The target is a STAS domain-containing protein from Streptomycetaceae: MTSARPAAGLGVSALAGRPGLRLWGEIGLRTSRTWAGALESLPGLGGSARCVYLELSGVTFVDVAGATALALTAQGLDGGRRIIVHRPPPSLCRTLEMFWSDLAGIEVTA

The starting design is a 94-residue minibinder: SEMERVVGEFIEAAKELKKEVSKIGATEAADLLQELIEVLEENADLEELIRITKKIKKIFSKSKGFSKKSQKLLVEVASKLDQVMKLKAEAANN

Predicted structure:
């Protein structure tokens, strides 16, 4: 249960008990491929489940490009589906509120 | 310099995105991308880059008509903005 100290990378694992992913580390230039891969897999998790989950409590930073990629992924979901983003870093919250406030496919939770 | 390299890459990403959005007649996005290129070529004023990029993202947020290629290019444009912001912040601390 003890997690290793996150490197300057980005770790990804499946959530237990619900469709989604847990991530830890940083979402930025060096990890953009890992983030893109995680986002590409996300819509297929849980089949037709209404919600898919991103657990970001281990993520310390999300750059503007990373927030943009998440928003575009959510925009591309089938109607009625949402991404539930748990405990995102403040930078992600600000970017989503600033640029993507009308986007119905994302719900941020503390 | 690293700033010159990043600005050049930013210009190229913006030009490529402009080409893609023009293919579908997204004239407002194309005009904003042209304005972004012009700011980058002049002095890359950060407040102007942020303002213009915000408007472009708003257009994307209101439409599902943009291709996957256009979406990936928008992410690249956002990445170049991130890099310019970092470099300008570092320069301001000297």
């Amino acid at each position: 249960m003890t997690s290793a100290r996150p490197a300057a990378g980005l770790g990804v694992s499946a959530l237990a008990g619900r469709p989604g992913l847990r991530l830890w580390g940083e979402i930025g230039l060096r990890t953009s491929r890992t983030w893109a891969g995680a986002l590409e897999s996300l819509p297929g998790l849980g089949g037709s489940a209404r919600c898919v989950y991103l657990e970001l409590s281990g993520v310390t930073f999300v750059d503007v490009a990373g927030a943009t990629a998440l928003a575009l992924t959510a925009q591309g979901l089938d109607g009625g589906r949402r991404i539930i983003v748990h405990r995102p870093p403040p930078s992600l919250c600000r970017t989503l509120e600033m640029f993507w406030s009308d986007l119905a496919g994302i719900e941020v939770t503390a | 310099s690293e700033m010159e390299r990043v600005v050049g890459e930013f210009i190229e990403a913006a030009k490529e995105l402009k080409k893609e959005v023009s293919k579908i007649g997204a004239t407002e996005a194309a005009d904003l991308l042209q304005e972004l290129i012009e700011v980058l070529e002049e002095n890359a004023d950060l407040e102007e880059l942020i303002r213009i990029t915000k408007k472009i993202k708003k257009i994307f947020s209101k439409s599902k008509g943009f291709s996957k290629k256009s979406q990936k290019l928008l992410v690249e444009v956002a990445s170049k903005l991130d890099q310019v912001m970092k470099l300008k912040a570092e320069a301001a601390n000297n």

The site is a largely nonpolar patch of target helices and loops. The binder's helix 3 lies against target M98, F99 and W100, and its helix 4 against V64, A65, T68, A69 and L72. At the edges, target Q75 hydrogen-bonds to the binder's backbone, and target D102 forms a salt bridge with binder K58. Every structure here, and every effect of a mutation, is computed rather than measured.

Does D82W help or harm binding? It harms it badly, the prediction says. Binder D82, on helix 4, packs against target D63 and V64 and hydrogen-bonds to the backbone of V64 and A65. Tryptophan removes the like-charge pairing with D63, but it is bulky and cannot accept those bonds. The design has no reliable modelled placement on the target.

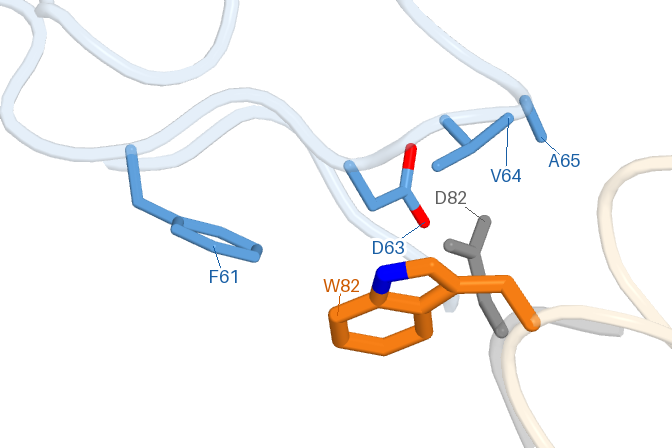
D82W, laid onto the earlier pose, near target D63, V64 and A65, with the old side chain gray, the new one orange and target residues blue. The close-ups each come from a single predicted structure, whose polar contacts are dashed; the text goes by what most predictions agree on, which may be fewer bonds.

If we swap in D82Y, does the binder hold on any differently? Yes, its predicted hold is far weaker, again without a dependable pose. Tyrosine has a hydroxyl, but at the far end of a large ring. Both results suggest that aspartate's short reach to the target backbone is worth more than relief from the nearby negative charge.

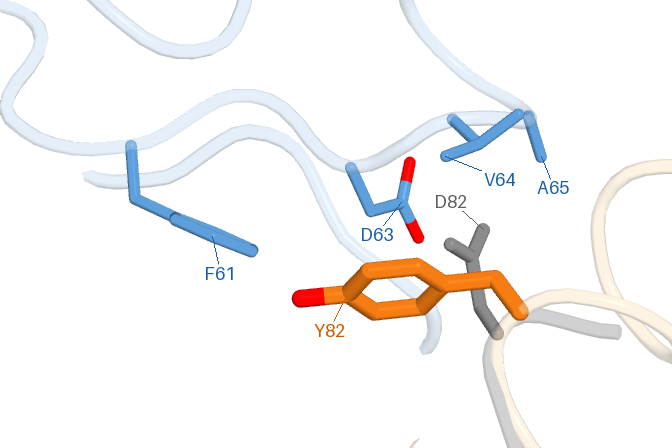
D82Y, laid onto the earlier pose, near target D63, V64 and A65.

What impact does L49M have on binding strength? Predicted strength increases, and this becomes the best design so far. Position 49 is on helix 3, and neither leucine nor methionine makes steady contact with the target. The contacts do not explain the gain, though the more flexible methionine might alter packing within the binder.

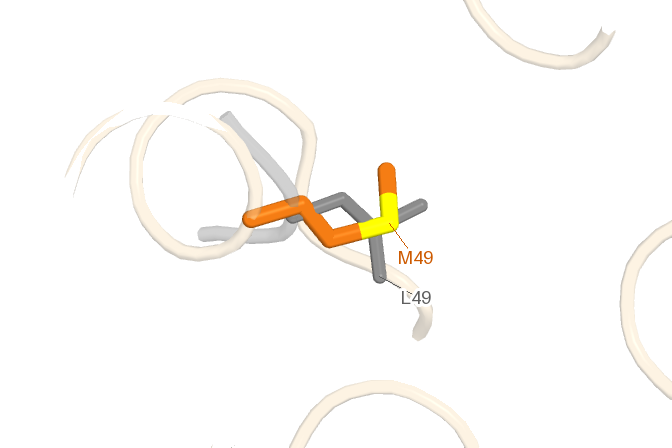
L49M, with no target residue close enough to draw.

Which way does affinity move with A44P/T53I? Sharply upward in the prediction, so both mutations are carried forward. On helix 3, T53 only grazes target F99, whereas I53 packs against it, a nonpolar side chain meeting an aromatic ring. Binder V75 also gains contact with target T68. Position 44 has no steady target contact either way, although proline could stiffen its loop. Since the mutations arrive together, neither can take sole credit.

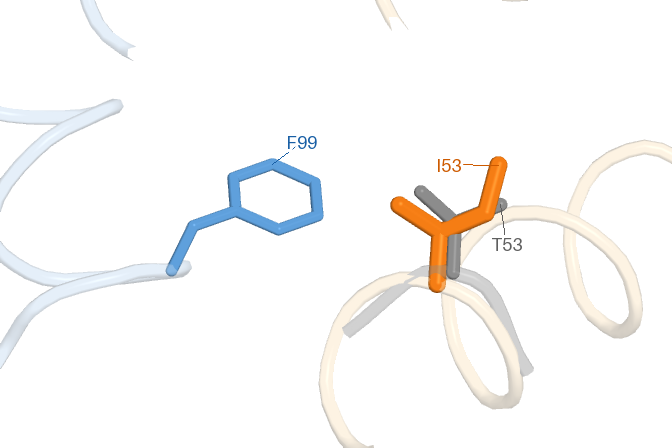
T53I beside target F99.

Can I order L74A/A78G without worrying about losing binding? No, binding is predicted to drop steeply. On helix 4, L74 packs against target T68 and W100, and A78 against V64 and A65. The smaller replacements hardly reach the target, and binder K57 loses its packing on T68. The pair probably hollows out the interface, and glycine may also loosen the helix, but their shares cannot be separated.

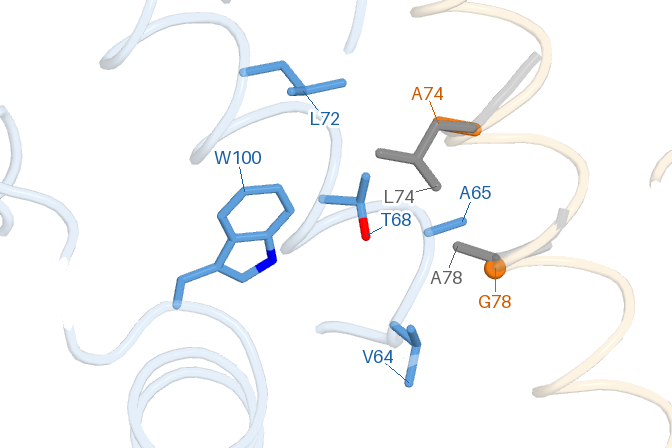
L74A/A78G with target V64, A65, T68, L72 and W100.

Can Q71W be regarded as beneficial for engaging the target? No, it is predicted to be strongly detrimental. Binder Q71, on helix 4, rests on target L72, and tryptophan extends the contact to A71, Q75 and W100. However, the backbone hydrogen bonds from binder F60 and S63 to target Q75 disappear, as does K64's packing there. The ring seems to win its contacts by disturbing more valuable ones.

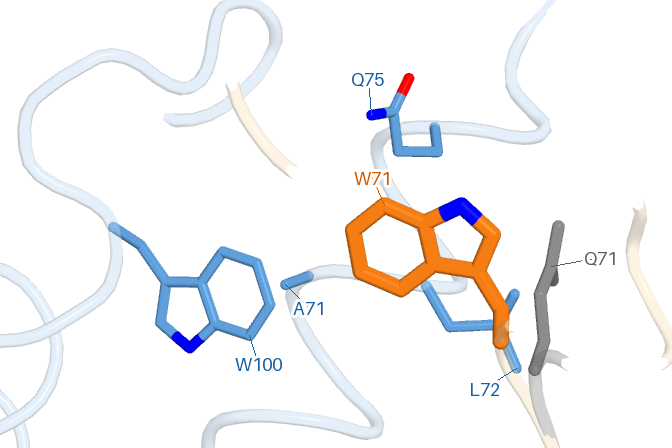
Q71W among target A71, L72, Q75 and W100.

Is I50L/Q71M a help or a harm? A harm to predicted binding. On helix 3, I50 packs against target F99, while its isomer leucine scarcely reaches the ring. M71 keeps glutamine's contact with target L72. Elsewhere, binder K54 loses its packing on target M98, and S61 and K64 lose their backbone hydrogen bond and packing, respectively, with Q75. Either mutation could be responsible.

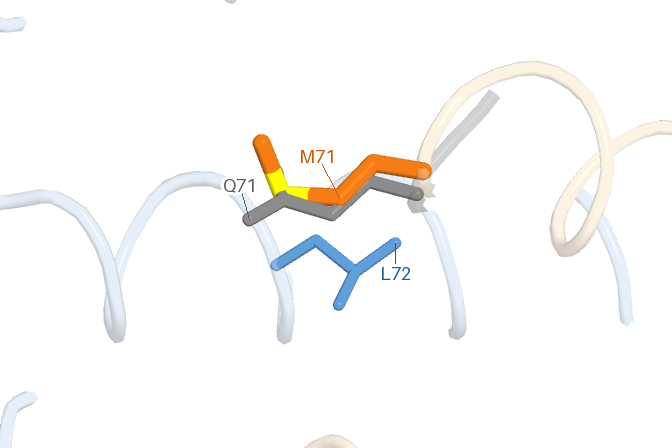
Q71M beside target L72.

Does the binder hold on any differently with A78E? Yes, it loses much of its predicted hold, and no trustworthy pose emerges. The methyl group of binder A78 sits against target V64 and A65. Glutamate would push a longer, charged side chain into this nonpolar spot, which probably offers neither room nor a partner for the charge.

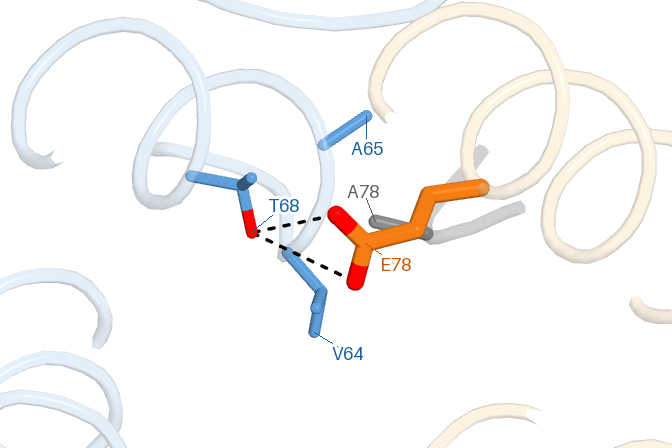
A78E near target V64, A65 and T68.

How does K62R affect binding strength? Predicted strength is essentially unaffected, so lysine stays. Binder K62, on helix 3, just brushes target Q75, while arginine forms a salt bridge with target D102. That residue already pairs with binder K58, and a second bridge at the edge of the site may add little.

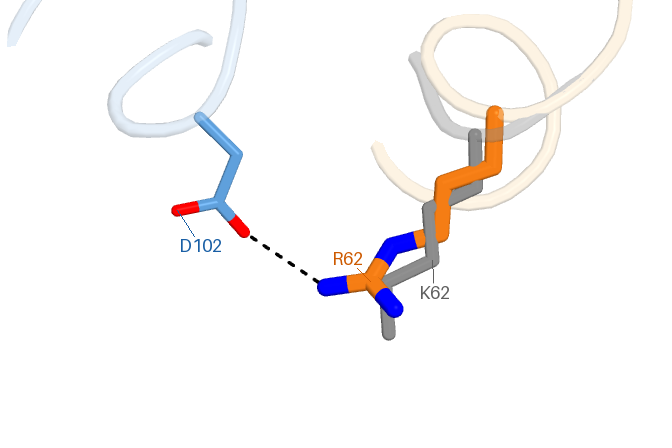
K62R with target D102.

In which direction does A78L take affinity? Far downward in the prediction, with no convincing placement on the target. Leucine is nonpolar like alanine, so it should suit target V64 and A65 chemically, but it is much larger. Taken with the glutamate result, this points to a shortage of space at binder position 78.

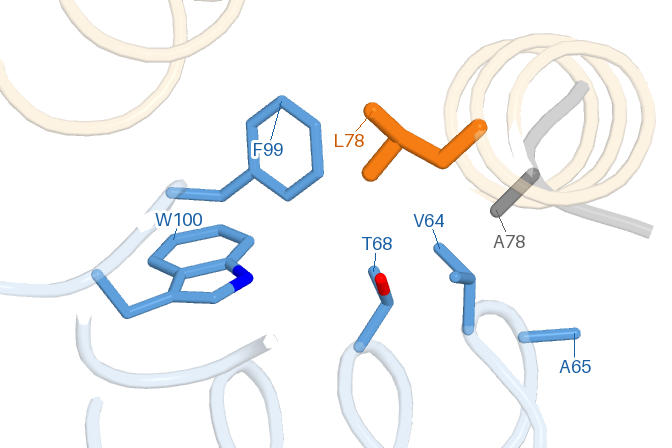
A78L near target V64, A65, T68, F99 and W100.

Could I order K57M and expect to keep binding? Yes, binding is predicted to improve, and K57M joins the best design so far. Binder K57, on helix 3, hydrogen-bonds to target T68 and packs against T68, F99 and W100. Methionine gives up the bond but keeps the packing, while binder V75 shifts a contact from target T68 to A65. Taking a charge out of these nonpolar surroundings probably outweighs the lost bond.

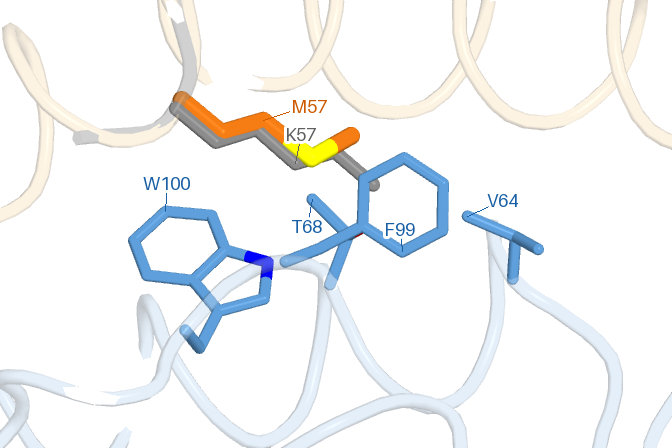
K57M among target V64, T68, F99 and W100.

Does M85L benefit engagement of the target? No, it is inconsequential in the prediction and is not kept. At this helix 4 position, methionine and leucine both only skim target V64, so the exchange probably has little to act on. New packing of binder V75 on target T68 and binder Q83 on target L29 brings no clear gain.

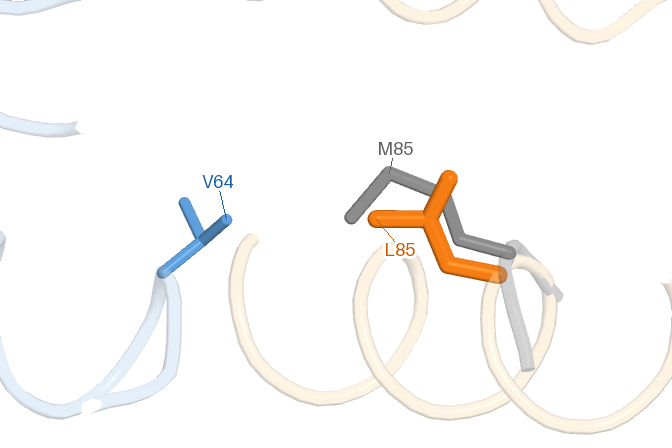
M85L near target V64.

Will S63N/L81M help binding or harm it? Neither, really, as modelled, so the pair is set aside. In the binder loop after helix 3, N63 loses serine's backbone hydrogen bond to target Q75. On helix 4, L81 packs on target F99, whereas M81 packs on V64. Binder I53 also loses contact with F99, and Q83 gains target L29. These changes may offset one another, or each may be minor.

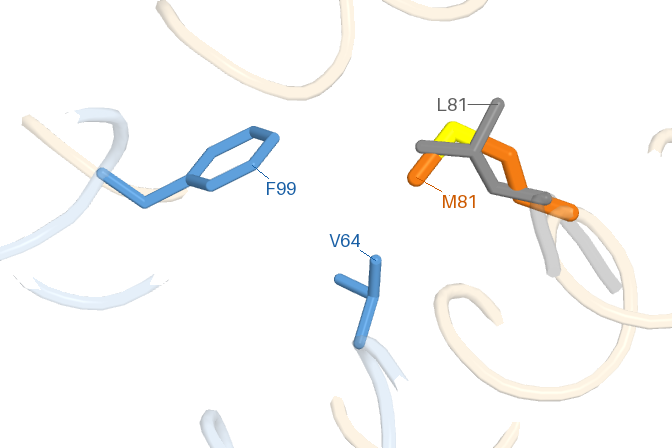
L81M with target V64 and F99.

If we use S63D, does the binder's hold change? Not really; the predicted hold is much as before, and serine stays. The binder's new aspartate hardly meets target Q75, and the hydrogen bonds from positions 63 and 64 to that residue are lost. Binder Q83 again picks up target L29. As with asparagine, the loop's bonding to Q75 appears dispensable.

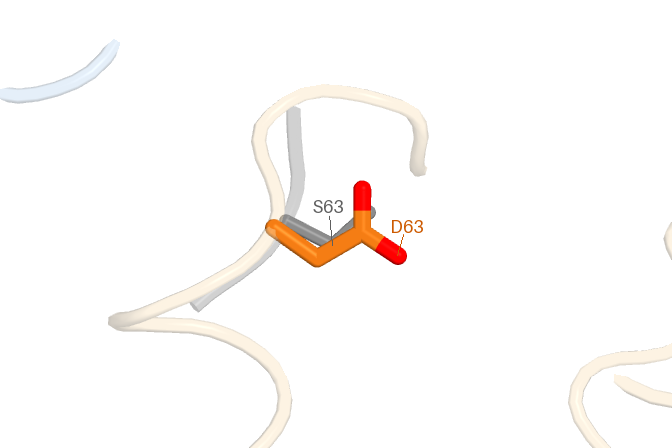
S63D, with no target residue near enough to show.

What does S61T/S79A do to binding strength? It leaves predicted strength about the same, and neither mutation is kept. On helix 3, T61 retains serine's backbone hydrogen bond to target Q75 and its packing on W100, and the extra methyl comes with new contacts to D102 and L103. On helix 4, S79 only grazes target L29 and A65, and A79 only A65. The added contact brings the pair no evident advantage.

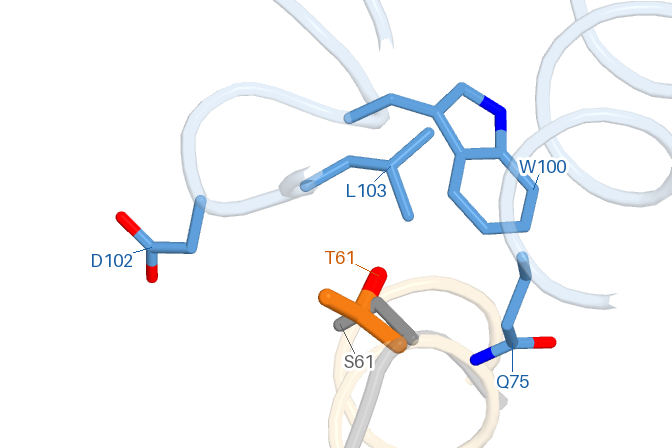
S61T with target Q75, W100, D102 and L103.

Where does affinity go with E42D/Q71K? Its predicted value stays roughly put, so the best design so far stands. Position 42, on helix 2, makes no steady target contact with either acid. K71 packs on target L72 as glutamine does, and binder V75 gains target T68. Unlike the designs containing W71 or M71, this one keeps its Q75 contacts, which hints that a flexible polar side chain suits position 71.

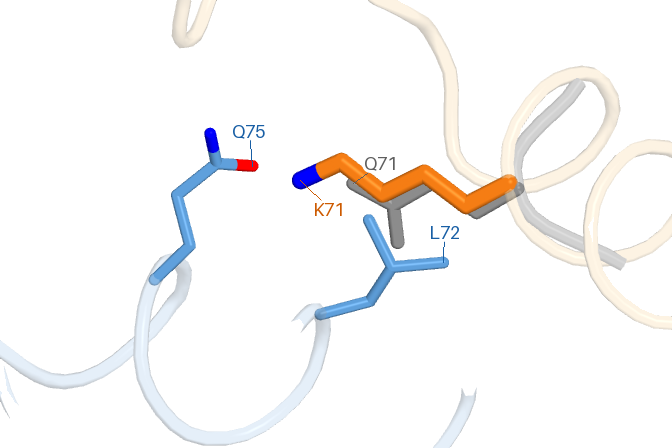
Q71K near target L72 and Q75.

Is I53V safe to order without losing binding? Yes, predicted binding holds steady, though with no gain isoleucine is retained. Valine is one carbon smaller but still packs on target F99, and binder Q83 gains target L29. Either of these branched, nonpolar side chains seems adequate at position 53.

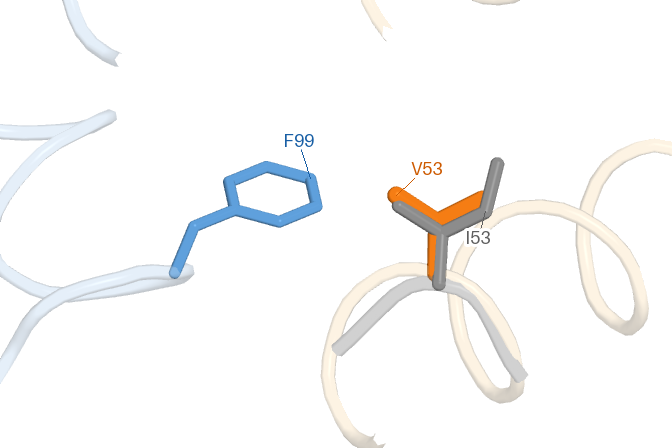
I53V against target F99.

Can K64E be counted as beneficial for engagement? No, the prediction shows little difference, and lysine remains. In the binder loop, K64 packs against target Q75 and hydrogen-bonds to its backbone. Glutamate cannot donate that bond and makes only glancing contact, while binder Q83 gains target L29. Tolerating a charge reversal suggests that this position contributes little.

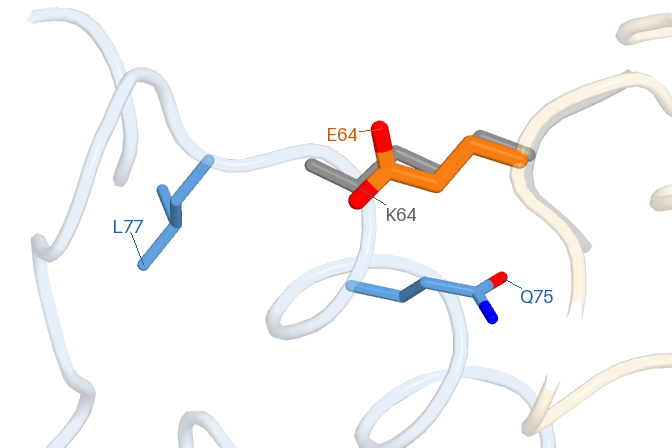
K64E near target Q75 and L77.

The best design overall carries A44P/L49M/T53I/K57M, and its predicted binding is far better than that of the starting design: SEMERVVGEFIEAAKELKKEVSKIGATEAADLLQELIEVLEENPDLEEMIRIIKKIMKIFSKSKGFSKKSQKLLVEVASKLDQVMKLKAEAANN

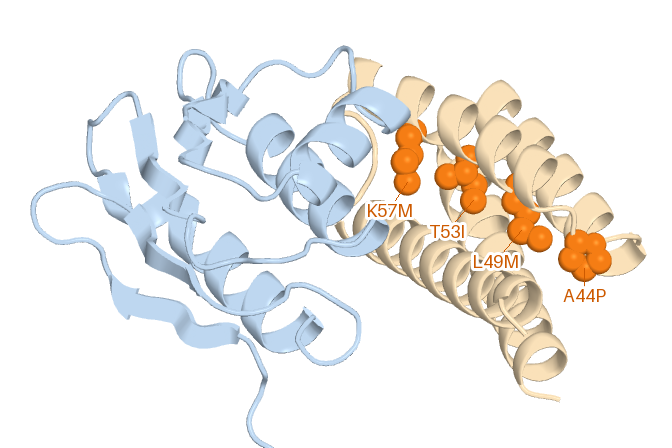
The final complex, with the target pale blue, the binder pale orange and side chains that differ from the start as orange spheres.

The predictions favor a binder that covers target F99, W100 and T68 with nonpolar side chains: isoleucine at 50, isoleucine or valine at 53, methionine rather than lysine at 57, and leucine at 74. Against target V64 and A65, they favor a small alanine at 78 and an aspartate at 82 that bonds to the backbone. Position 71 appears best left flexible and polar, with the backbone bonds from binder 60 and 61 to target Q75 intact. Away from the interface, M49 is favored for reasons the contacts leave open, and P44 is supported only together with I53.

The predictions disfavor aromatic rings at 82, tryptophan at 71, larger side chains at 78, and shrinking 74 and 78 together. Binder positions 62 to 64 and 85 tolerate the mutations tried, and extra contacts around the rim bring little predicted gain. A close, largely nonpolar fit at the center appears to matter most.